# Mutating a minibinder against a Stenotrophomonas DUF4189 protein

A tryptophan on one strand of the target, a DUF4189 domain-containing protein from Stenotrophomonas, lay against side chains from both helices of a 63-residue minibinder. Elsewhere in the site, a binder strand paired with a target strand through backbone hydrogen bonds. Every structure and binding outcome described here was computed, not measured.

Target sequence: MYPIGGQGVQGCAPIPGASSGGSATIPTPPPRPLGEWVKTWGALAGSSSGSEGGASVGEPSERAAKGTAISNCEKNGGRCRIEFTYQNQCVAAVTSELASTGTQYASSGTVESAGEQAMRDCQAAGGAHCRIIYSECSAPVFRKY

Starting binder: MSEEEFEQMMEQFKEFMMNNPDMPGYTKTAGSDDEPKPNQSGLENMQAMMQKYREAWEKEQAQ

In silico complex, binder last:
């Protein structure tokens, strides 16, 4: 399964050994893509008291992510606001026993990195017994044609 | 998914990420009206995600 050294594959036709025989001297259409990468969005909502929360992940747009997160947050009544949005990456939310600290949000390429950052932020803000209350990834998805 | 298809998918991923340069990591405190502050570059995010995709593909191949 390893690539053979020396020569790349010409894009338009299966021509063994003809590395320079393709359309290399004139512009050609790009090779047919295998599929497409699609952005995804996530959001986190919370109430002003901090007692209610809602989240969304894998949504096709920021607006959809916000709407779902608010709907989930308000399903038992109450008023919520969007606290964090992210795209094509992961999120962590960290809270503490001290309400004045507030919930800390961080996004990153992995949930591990996001969690570490949000924990640091909680501790730097003077939080007590900081803990992760939510983590998730809304990574881009590949759609094979 | 074959290794050739996986490598093609990852080359497309690199192009996708380069066309979406505003993907750094961010931080924010709840209730703040301040704009989120960056915490990690978009390049670091891309590299971390590519490693995760490769690990997942390798795990599936080993089964």
């Amino acid at each position: 399964m390893y690539p053979i050294g020396g020569q790349g594959v010409q894009g338009c036709a299966p021509i063994p050994g003809a590395s320079s025989g393709g359309s290399a001297t004139i512009p050609t259409p790009p090779p047919r893509p295998l599929g497409e990468w699609v952005k995804t969005w996530g959001a986190l909502a919370g109430s002003s008291s901090g007692s209610e929360g809602g989240a969304s992940v894998g949504e096709p747009s920021e607006r959809a992510a916000k709407g779902t997160a608010i709907s989930n947050c308000e399903k038992n009544g109450g008023r919520c606001r969007i606290e964090f949005t992210y795209q094509n990456q992961c999120v962590a939310a960290v809270t503490s026993e001290l309400a004045s600290t507030g919930t800390q949000y961080a996004s990153s390429g992995t949930v591990e990195s996001a969690g570490e950052q949000a924990m640091r932020d909680c501790q730097a803000a003077g939080g007590a017994h900081c803990r992760i209350i939510y983590s998730e990834c809304s990574a881009p998805v590949f759609r094979k044609y | 998914m074959s290794e050739e298809e996986f490598e093609q998918m990852m080359e497309q991923f690199k192009e996708f990420m380069m066309n979406n340069p505003d993907m750094p990591g961010y931080t924010k405190t709840a209730g703040s009206d301040d704009e989120p502050k960056p915490n990690q570059s978009g390049l670091e995010n891309m590299q971390a995600m590519m490693q995760k995709y490769r690990e997942a593909w390798e795990k599936e191949q080993a089964q």

Each candidate was made from the baseline, the best design up to that point, and compared with it.

## Candidate 1: M10Q/N20D/Y53H

Binder Met10 grazed the target's tryptophan, Trp37, and binder Asn20 hydrogen-bonded to target Lys39. Binder Tyr53 rested against Trp37 and hydrogen-bonded to the backbone of target Pro140. Predicted affinity following M10Q/N20D/Y53H turned out lower. No reliable binding arrangement emerged, and no single mutation could be blamed.

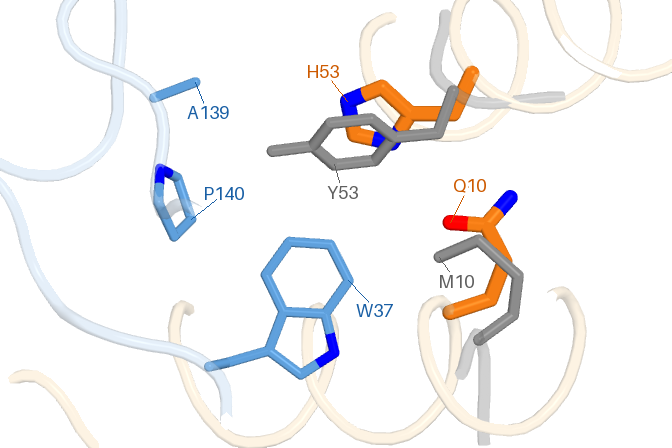
Y53H and M10Q laid onto the baseline pose, with old side chains gray, new ones orange, and target Trp37, Ala139 and Pro140 blue. Dashes in these pictures mark polar contacts in a single prediction; the text goes by what most predictions agree on, which may be fewer bonds.

## Candidate 2: F16Y

Binder Phe16, in the first helix, lay against target Trp37, Lys39, Asn88 and Pro140. In the F16Y variant, modelled binding was about as strong as in the baseline, which was retained. Tyrosine hydrogen-bonded to Asn88, but both it and binder Asn20 lost contact with Lys39, so gain and loss may have cancelled.

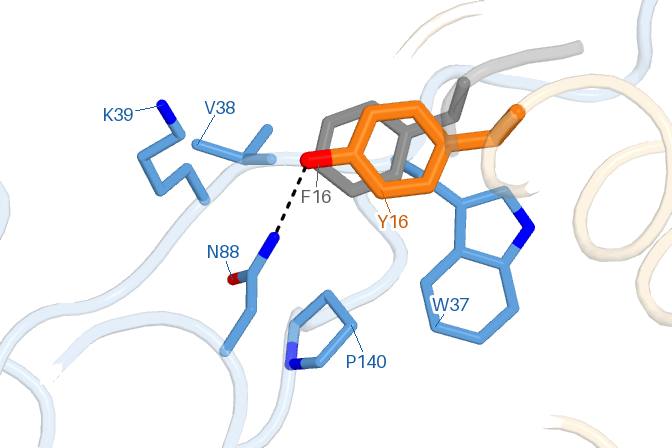
F16Y beside target Trp37, Lys39, Asn88 and Pro140.

## Candidate 3: Y53S

Y53S removed the ring through which the binder's second helix touched target Trp37 and Pro140. The predicted outcome was a decline in binding. The binder could not be placed with confidence; serine was probably too short to cover the tryptophan.

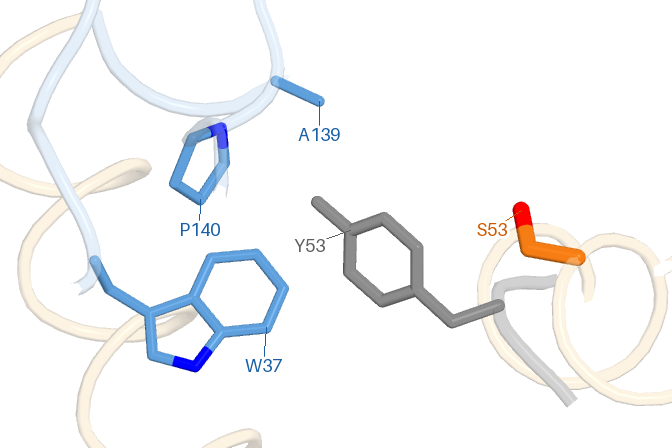
Y53S laid onto the baseline pose near target Trp37, Ala139 and Pro140.

## Candidate 4: E5W/Q12K/G25Q

Binder Glu5 touched target Leu34 and formed a salt bridge with Lys144. Binder Gln12 hydrogen-bonded to the target backbone at Leu34 and Gly35, while binder Gly25 skimmed target Gln89, Ser107 and Ser108. With E5W/Q12K/G25Q, the modelled complex seemed more loosely bound. Its geometry was uncertain, leaving lost polar contacts and crowding as possible causes.

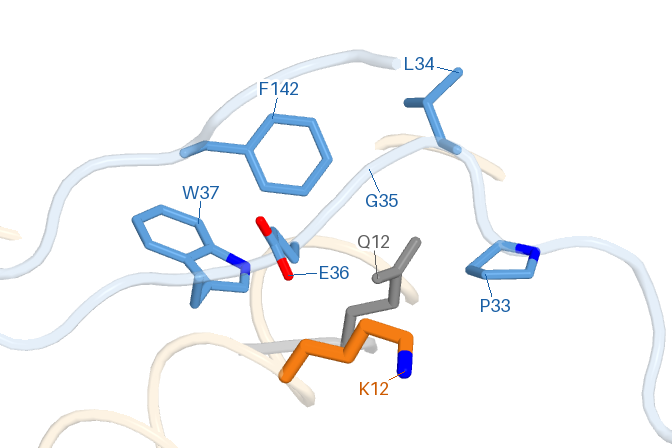
Q12K laid onto the baseline pose near target Pro33, Leu34, Gly35 and Trp37.

## Candidate 5: M9F

Binder Met9, in the first helix, nestled against target Trp37 and Phe142. M9F amounted to a downgrade in predicted binding. No dependable pose resulted, though a rigid ring might fit poorly where flexible methionine could adapt.

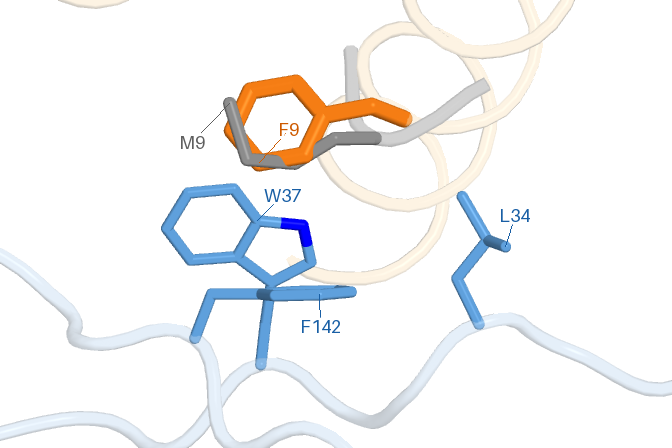
M9F beside target Leu34, Trp37 and Phe142.

## Candidate 6: K28Y

Lys28, on the binder's pairing strand, formed a salt bridge with target Glu83 and touched Phe84, but lay near the target's positively charged Arg81. Computed affinity following K28Y turned out higher, and this candidate became the baseline. Tyrosine lay against target Glu83, Phe84 and Tyr105, preserving the backbone pairing. Broader packing and relief of charge repulsion probably outweighed the lost salt bridge.

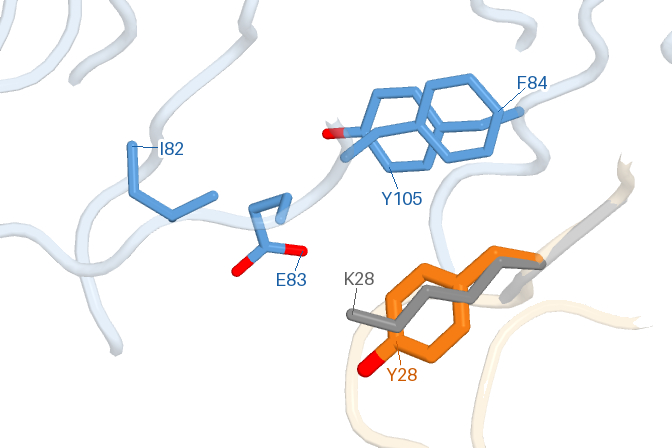
K28Y beside target Glu83, Phe84 and Tyr105.

## Candidate 7: T27S

Thr27, on the same binder strand, leaned on target Ala106. In the T27S variant, predicted binding was stronger than in the baseline, and the mutation was carried forward. Serine hydrogen-bonded to target Asp121, perhaps because shedding the methyl group let the hydroxyl turn toward the carboxylate.

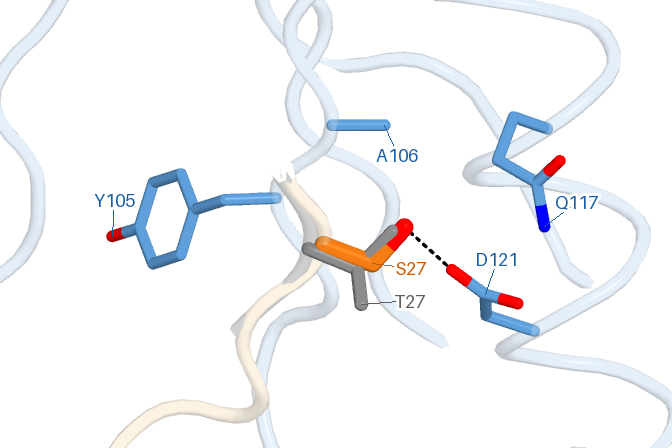
T27S beside target Ala106, Gln117 and Asp121.

## Candidate 8: F16L/Y28N/Y53H

F16L/Y28N/Y53H replaced binder Phe16 and Tyr53, both against target Trp37, and binder Tyr28, against target Glu83 and Phe84. The computed outcome was a steep decline in binding. No trustworthy pose was found. Reduced aromatic packing was a plausible cause, although the individual effects could not be separated.

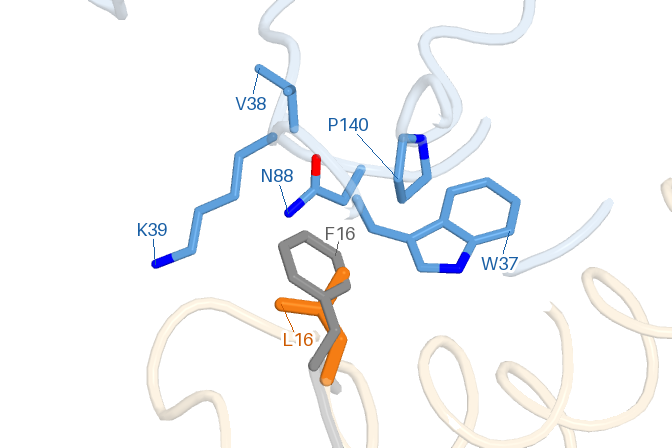
F16L beside target Trp37, Val38, Lys39, Asn88 and Pro140.

## Candidate 9: M9F

M9F recurred, now in a binder carrying Ser27 and Tyr28. Binder Met9 still touched target Trp37 and Phe142. With this mutation, the predicted complex seemed more loosely bound. The ring reached both residues, but the hydrogen bond from its backbone to Trp37 vanished, as did the salt bridge between binder Glu5 and target Lys144. Its bulk may have nudged the helix.

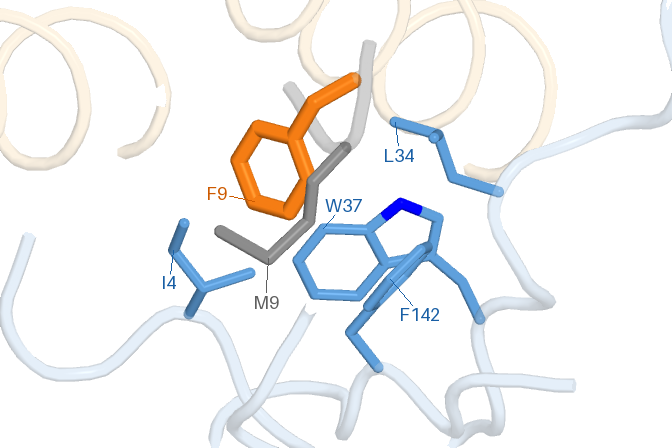
M9F among target Ile4, Leu34, Trp37 and Phe142.

## Candidate 10: E3K/N19D/M49Q

Binder Glu3 and Asn19 had no persistent target contacts, whereas Met49, in the second helix, touched target Gly109 and Pro140. E3K/N19D/M49Q was an upgrade to predicted binding, and all three mutations entered the baseline.

Only Gln49 engaged the target, keeping the Gly109 contact and hydrogen-bonding to the backbone of Asn88. Binder Gln40 also took over from binder Asn45 against target Ser108 and Gly109. The new amide was a likely contributor, but this candidate did not isolate it.

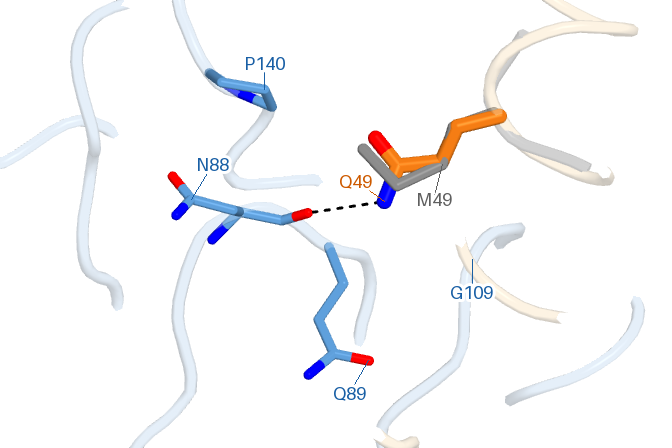
M49Q beside target Asn88, Gly109 and Pro140.

## Candidate 11: G25S

Gly25, on the binder's pairing strand, only brushed target Gln89, Ser107 and Ser108. Predicted affinity following G25S turned out far lower. Serine hydrogen-bonded to Gln89 and the Ser107 backbone and pressed against Ser108, which lost its packing with binder Gln40. These contacts hardly explained so large a drop; the strand may have needed glycine's small size or backbone freedom.

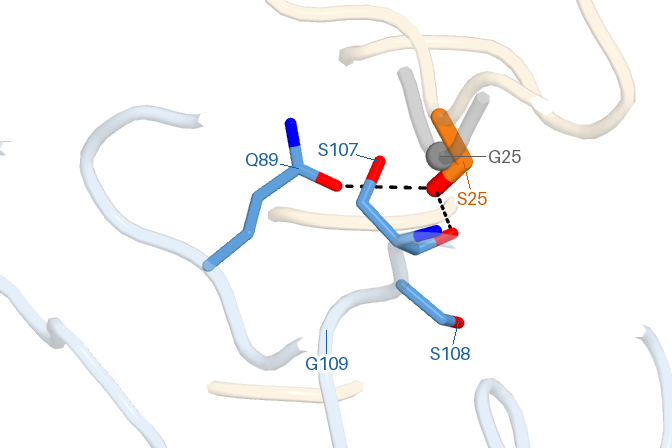
G25S beside target Gln89, Ser107 and Ser108.

## Candidate 12: Q12S/D19N/Y28K

Binder Gln12 held the target backbone at Leu34 and Gly35, binder Asp19 had no lasting target partner, and binder Tyr28 lay against target Glu83 and Phe84. In the Q12S/D19N/Y28K variant, modelled binding was much weaker than in the baseline. The binder shifted: its Ser12 hydrogen-bonded to target Trp37, its Asp22 paired with target Lys39, and its Lys28 made no stable contact. Disturbing helix and strand together probably cost more than the new bonds supplied.

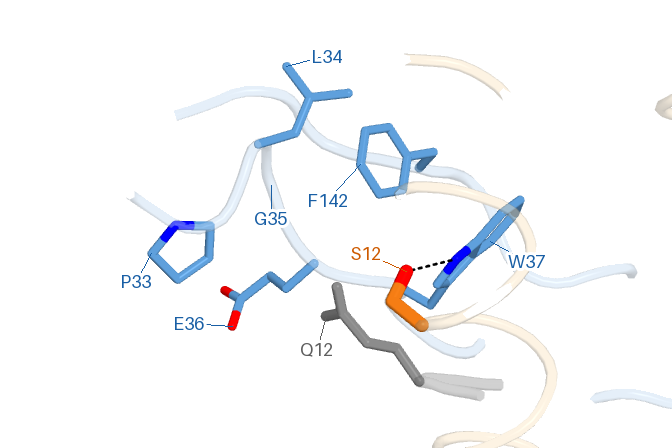
Q12S beside target Leu34, Gly35 and Trp37.

## Candidate 13: S27M

S27M replaced the binder serine that hydrogen-bonded to target Asp121. The predicted outcome was a large decline in binding. Methionine found no steady partner, and the binder moved. Alongside the threonine comparison, this suggested that the position suited a small hydrogen-bond donor.

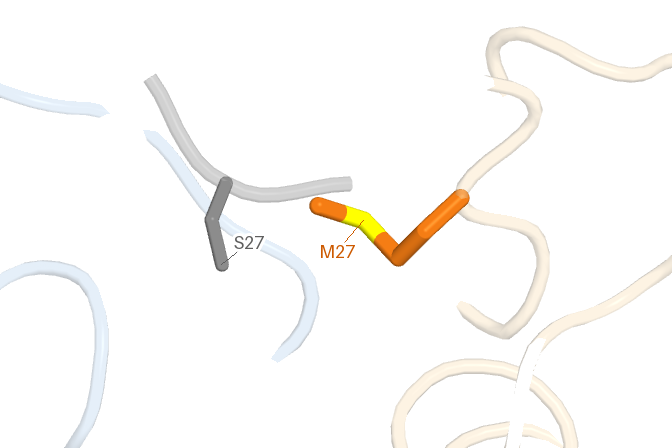
S27M with the old binder laid onto the new pose and no target residue close enough to draw.

## Candidate 14: E5M/F13S/S27K

The binder's Glu5, Phe13 and Ser27 engaged the target's Lys144, Trp37 and Asp121, respectively. With E5M/F13S/S27K, the computed complex seemed far more loosely bound. Lysine could in principle pair with aspartate, but no reliable pose supported this, and any of the mutations might have caused the loss.

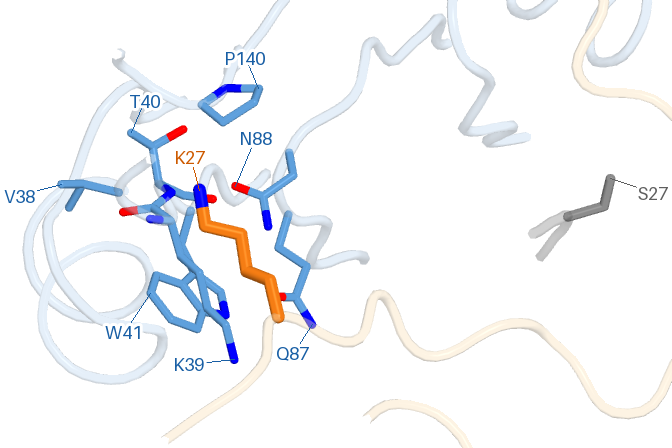
S27K laid onto the baseline pose, with target Val38, Lys39, Trp41 and Asn88 among the residues drawn.

## Candidate 15: F16Y/P24Q/T29H

Binder Phe16 lay across target Trp37 and its neighbors, the backbone of binder Pro24 hydrogen-bonded to target Gln89, and binder Thr29 hydrogen-bonded to target Gln104. F16Y/P24Q/T29H was roughly neutral for predicted binding and was not adopted. Tyr16 traded some packing for hydrogen bonds to target Asn88 and the Lys39 backbone, Gln24 kept the backbone bond, and His29 scarcely reached Gln104. Opposing effects may have balanced.

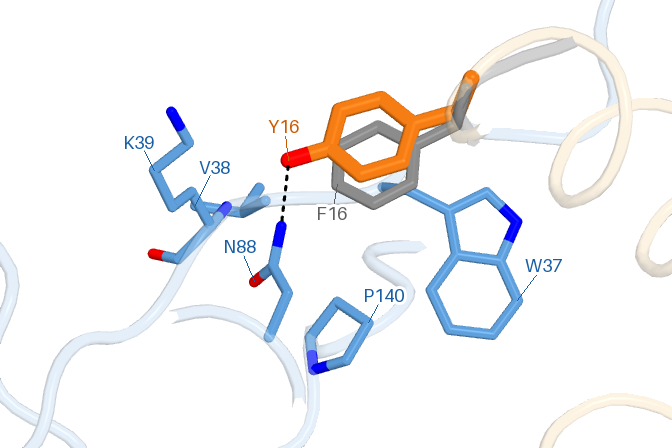
F16Y among target Trp37, Val38, Lys39 and Asn88.

## Candidate 16: P24Q

P24Q alone changed the binder loop residue whose backbone bonded to target Gln89. Modelled affinity following this mutation turned out higher, giving a new baseline. The bond persisted and none was added, so contacts did not explain the gain. Removing proline's constraint may have relaxed the loop, a benefit perhaps masked by the accompanying mutations in candidate 15.

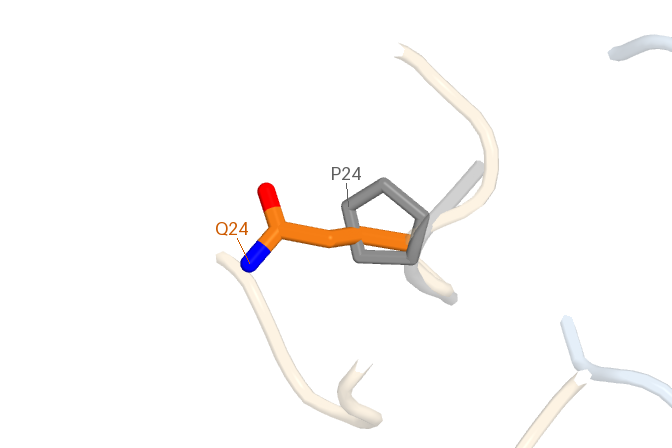
P24Q, with no target residue near enough to be drawn.

## Candidate 17: Q49M

Binder Gln49 touched target Gly109 and hydrogen-bonded to the backbone of Asn88. In the Q49M variant, predicted binding was weaker than in the baseline. Methionine lay against target Gly109, Ala139 and Pro140 but lacked the hydrogen bond, and binder Asn45 reclaimed contacts from binder Gln40. This isolated reversal supported glutamine's role in candidate 10, probably through its polar amide.

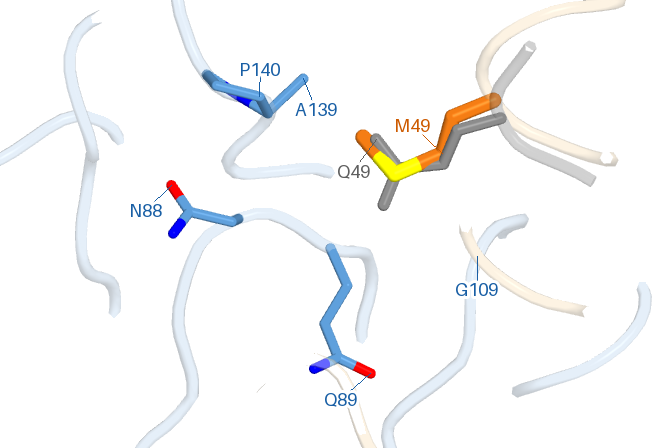
Q49M beside target Asn88, Gly109, Ala139 and Pro140.

## Candidate 18: N20D

N20D placed a negative charge on a binder loop residue that by now only grazed target Lys39 and Gln87. The computed outcome was essentially no change in binding, and the baseline stood. Aspartate formed a salt bridge with Lys39, possibly offset by the cost of shedding water or by binder Met23 losing contact with target Gln89.

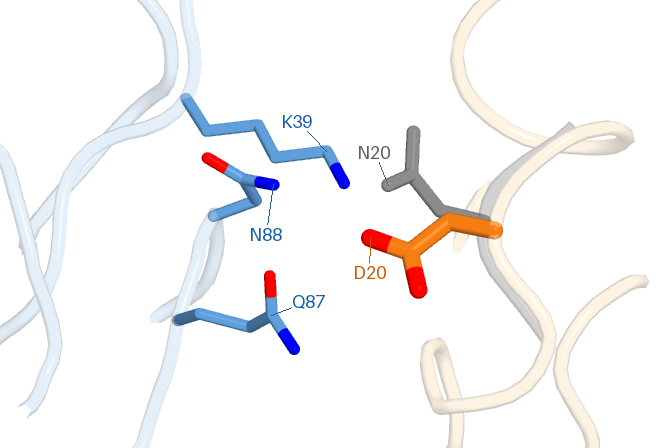
N20D beside target Lys39, Gln87 and Asn88.

## The resulting design

Candidate 16 was the best overall. It carried E3K/N19D/P24Q/T27S/K28Y/M49Q, had a confidently modelled interface, and was predicted to bind far better than the starting design.

Final binder: MSKEEFEQMMEQFKEFMMDNPDMQGYSYTAGSDDEPKPNQSGLENMQAQMQKYREAWEKEQAQ

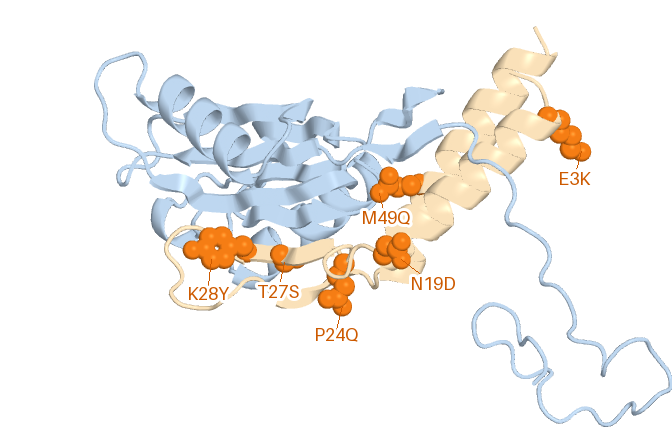
The final complex, with the target pale blue, the binder pale orange, and side chains that differ from the start as orange spheres.

## What this target wants from a binder

Around target Trp37, the predictions favored flexible methionine at binder position 9 and aromatic rings at 13, 16 and 53, with phenylalanine and tyrosine about equal at 16. Binder Glu5 and Gln12 supplied nearby polar contacts, although they, like Phe13, were never mutated alone.

Along the binder's pairing strand, the predictions favored glycine at 25, a small hydroxyl side chain at 27 facing target Asp121, and tyrosine at 28 against target Glu83 and Phe84. Glutamine was preferred to proline at binder position 24, and to methionine at 49, where it reached the target backbone.

The predictions disfavored phenylalanine at binder position 9, serine at 25 or 53, long side chains at 27, and lysine at 28 near target Arg81. An added hydrogen bond or salt bridge did not by itself ensure better predicted binding, and had to be weighed against what the mutation disturbed.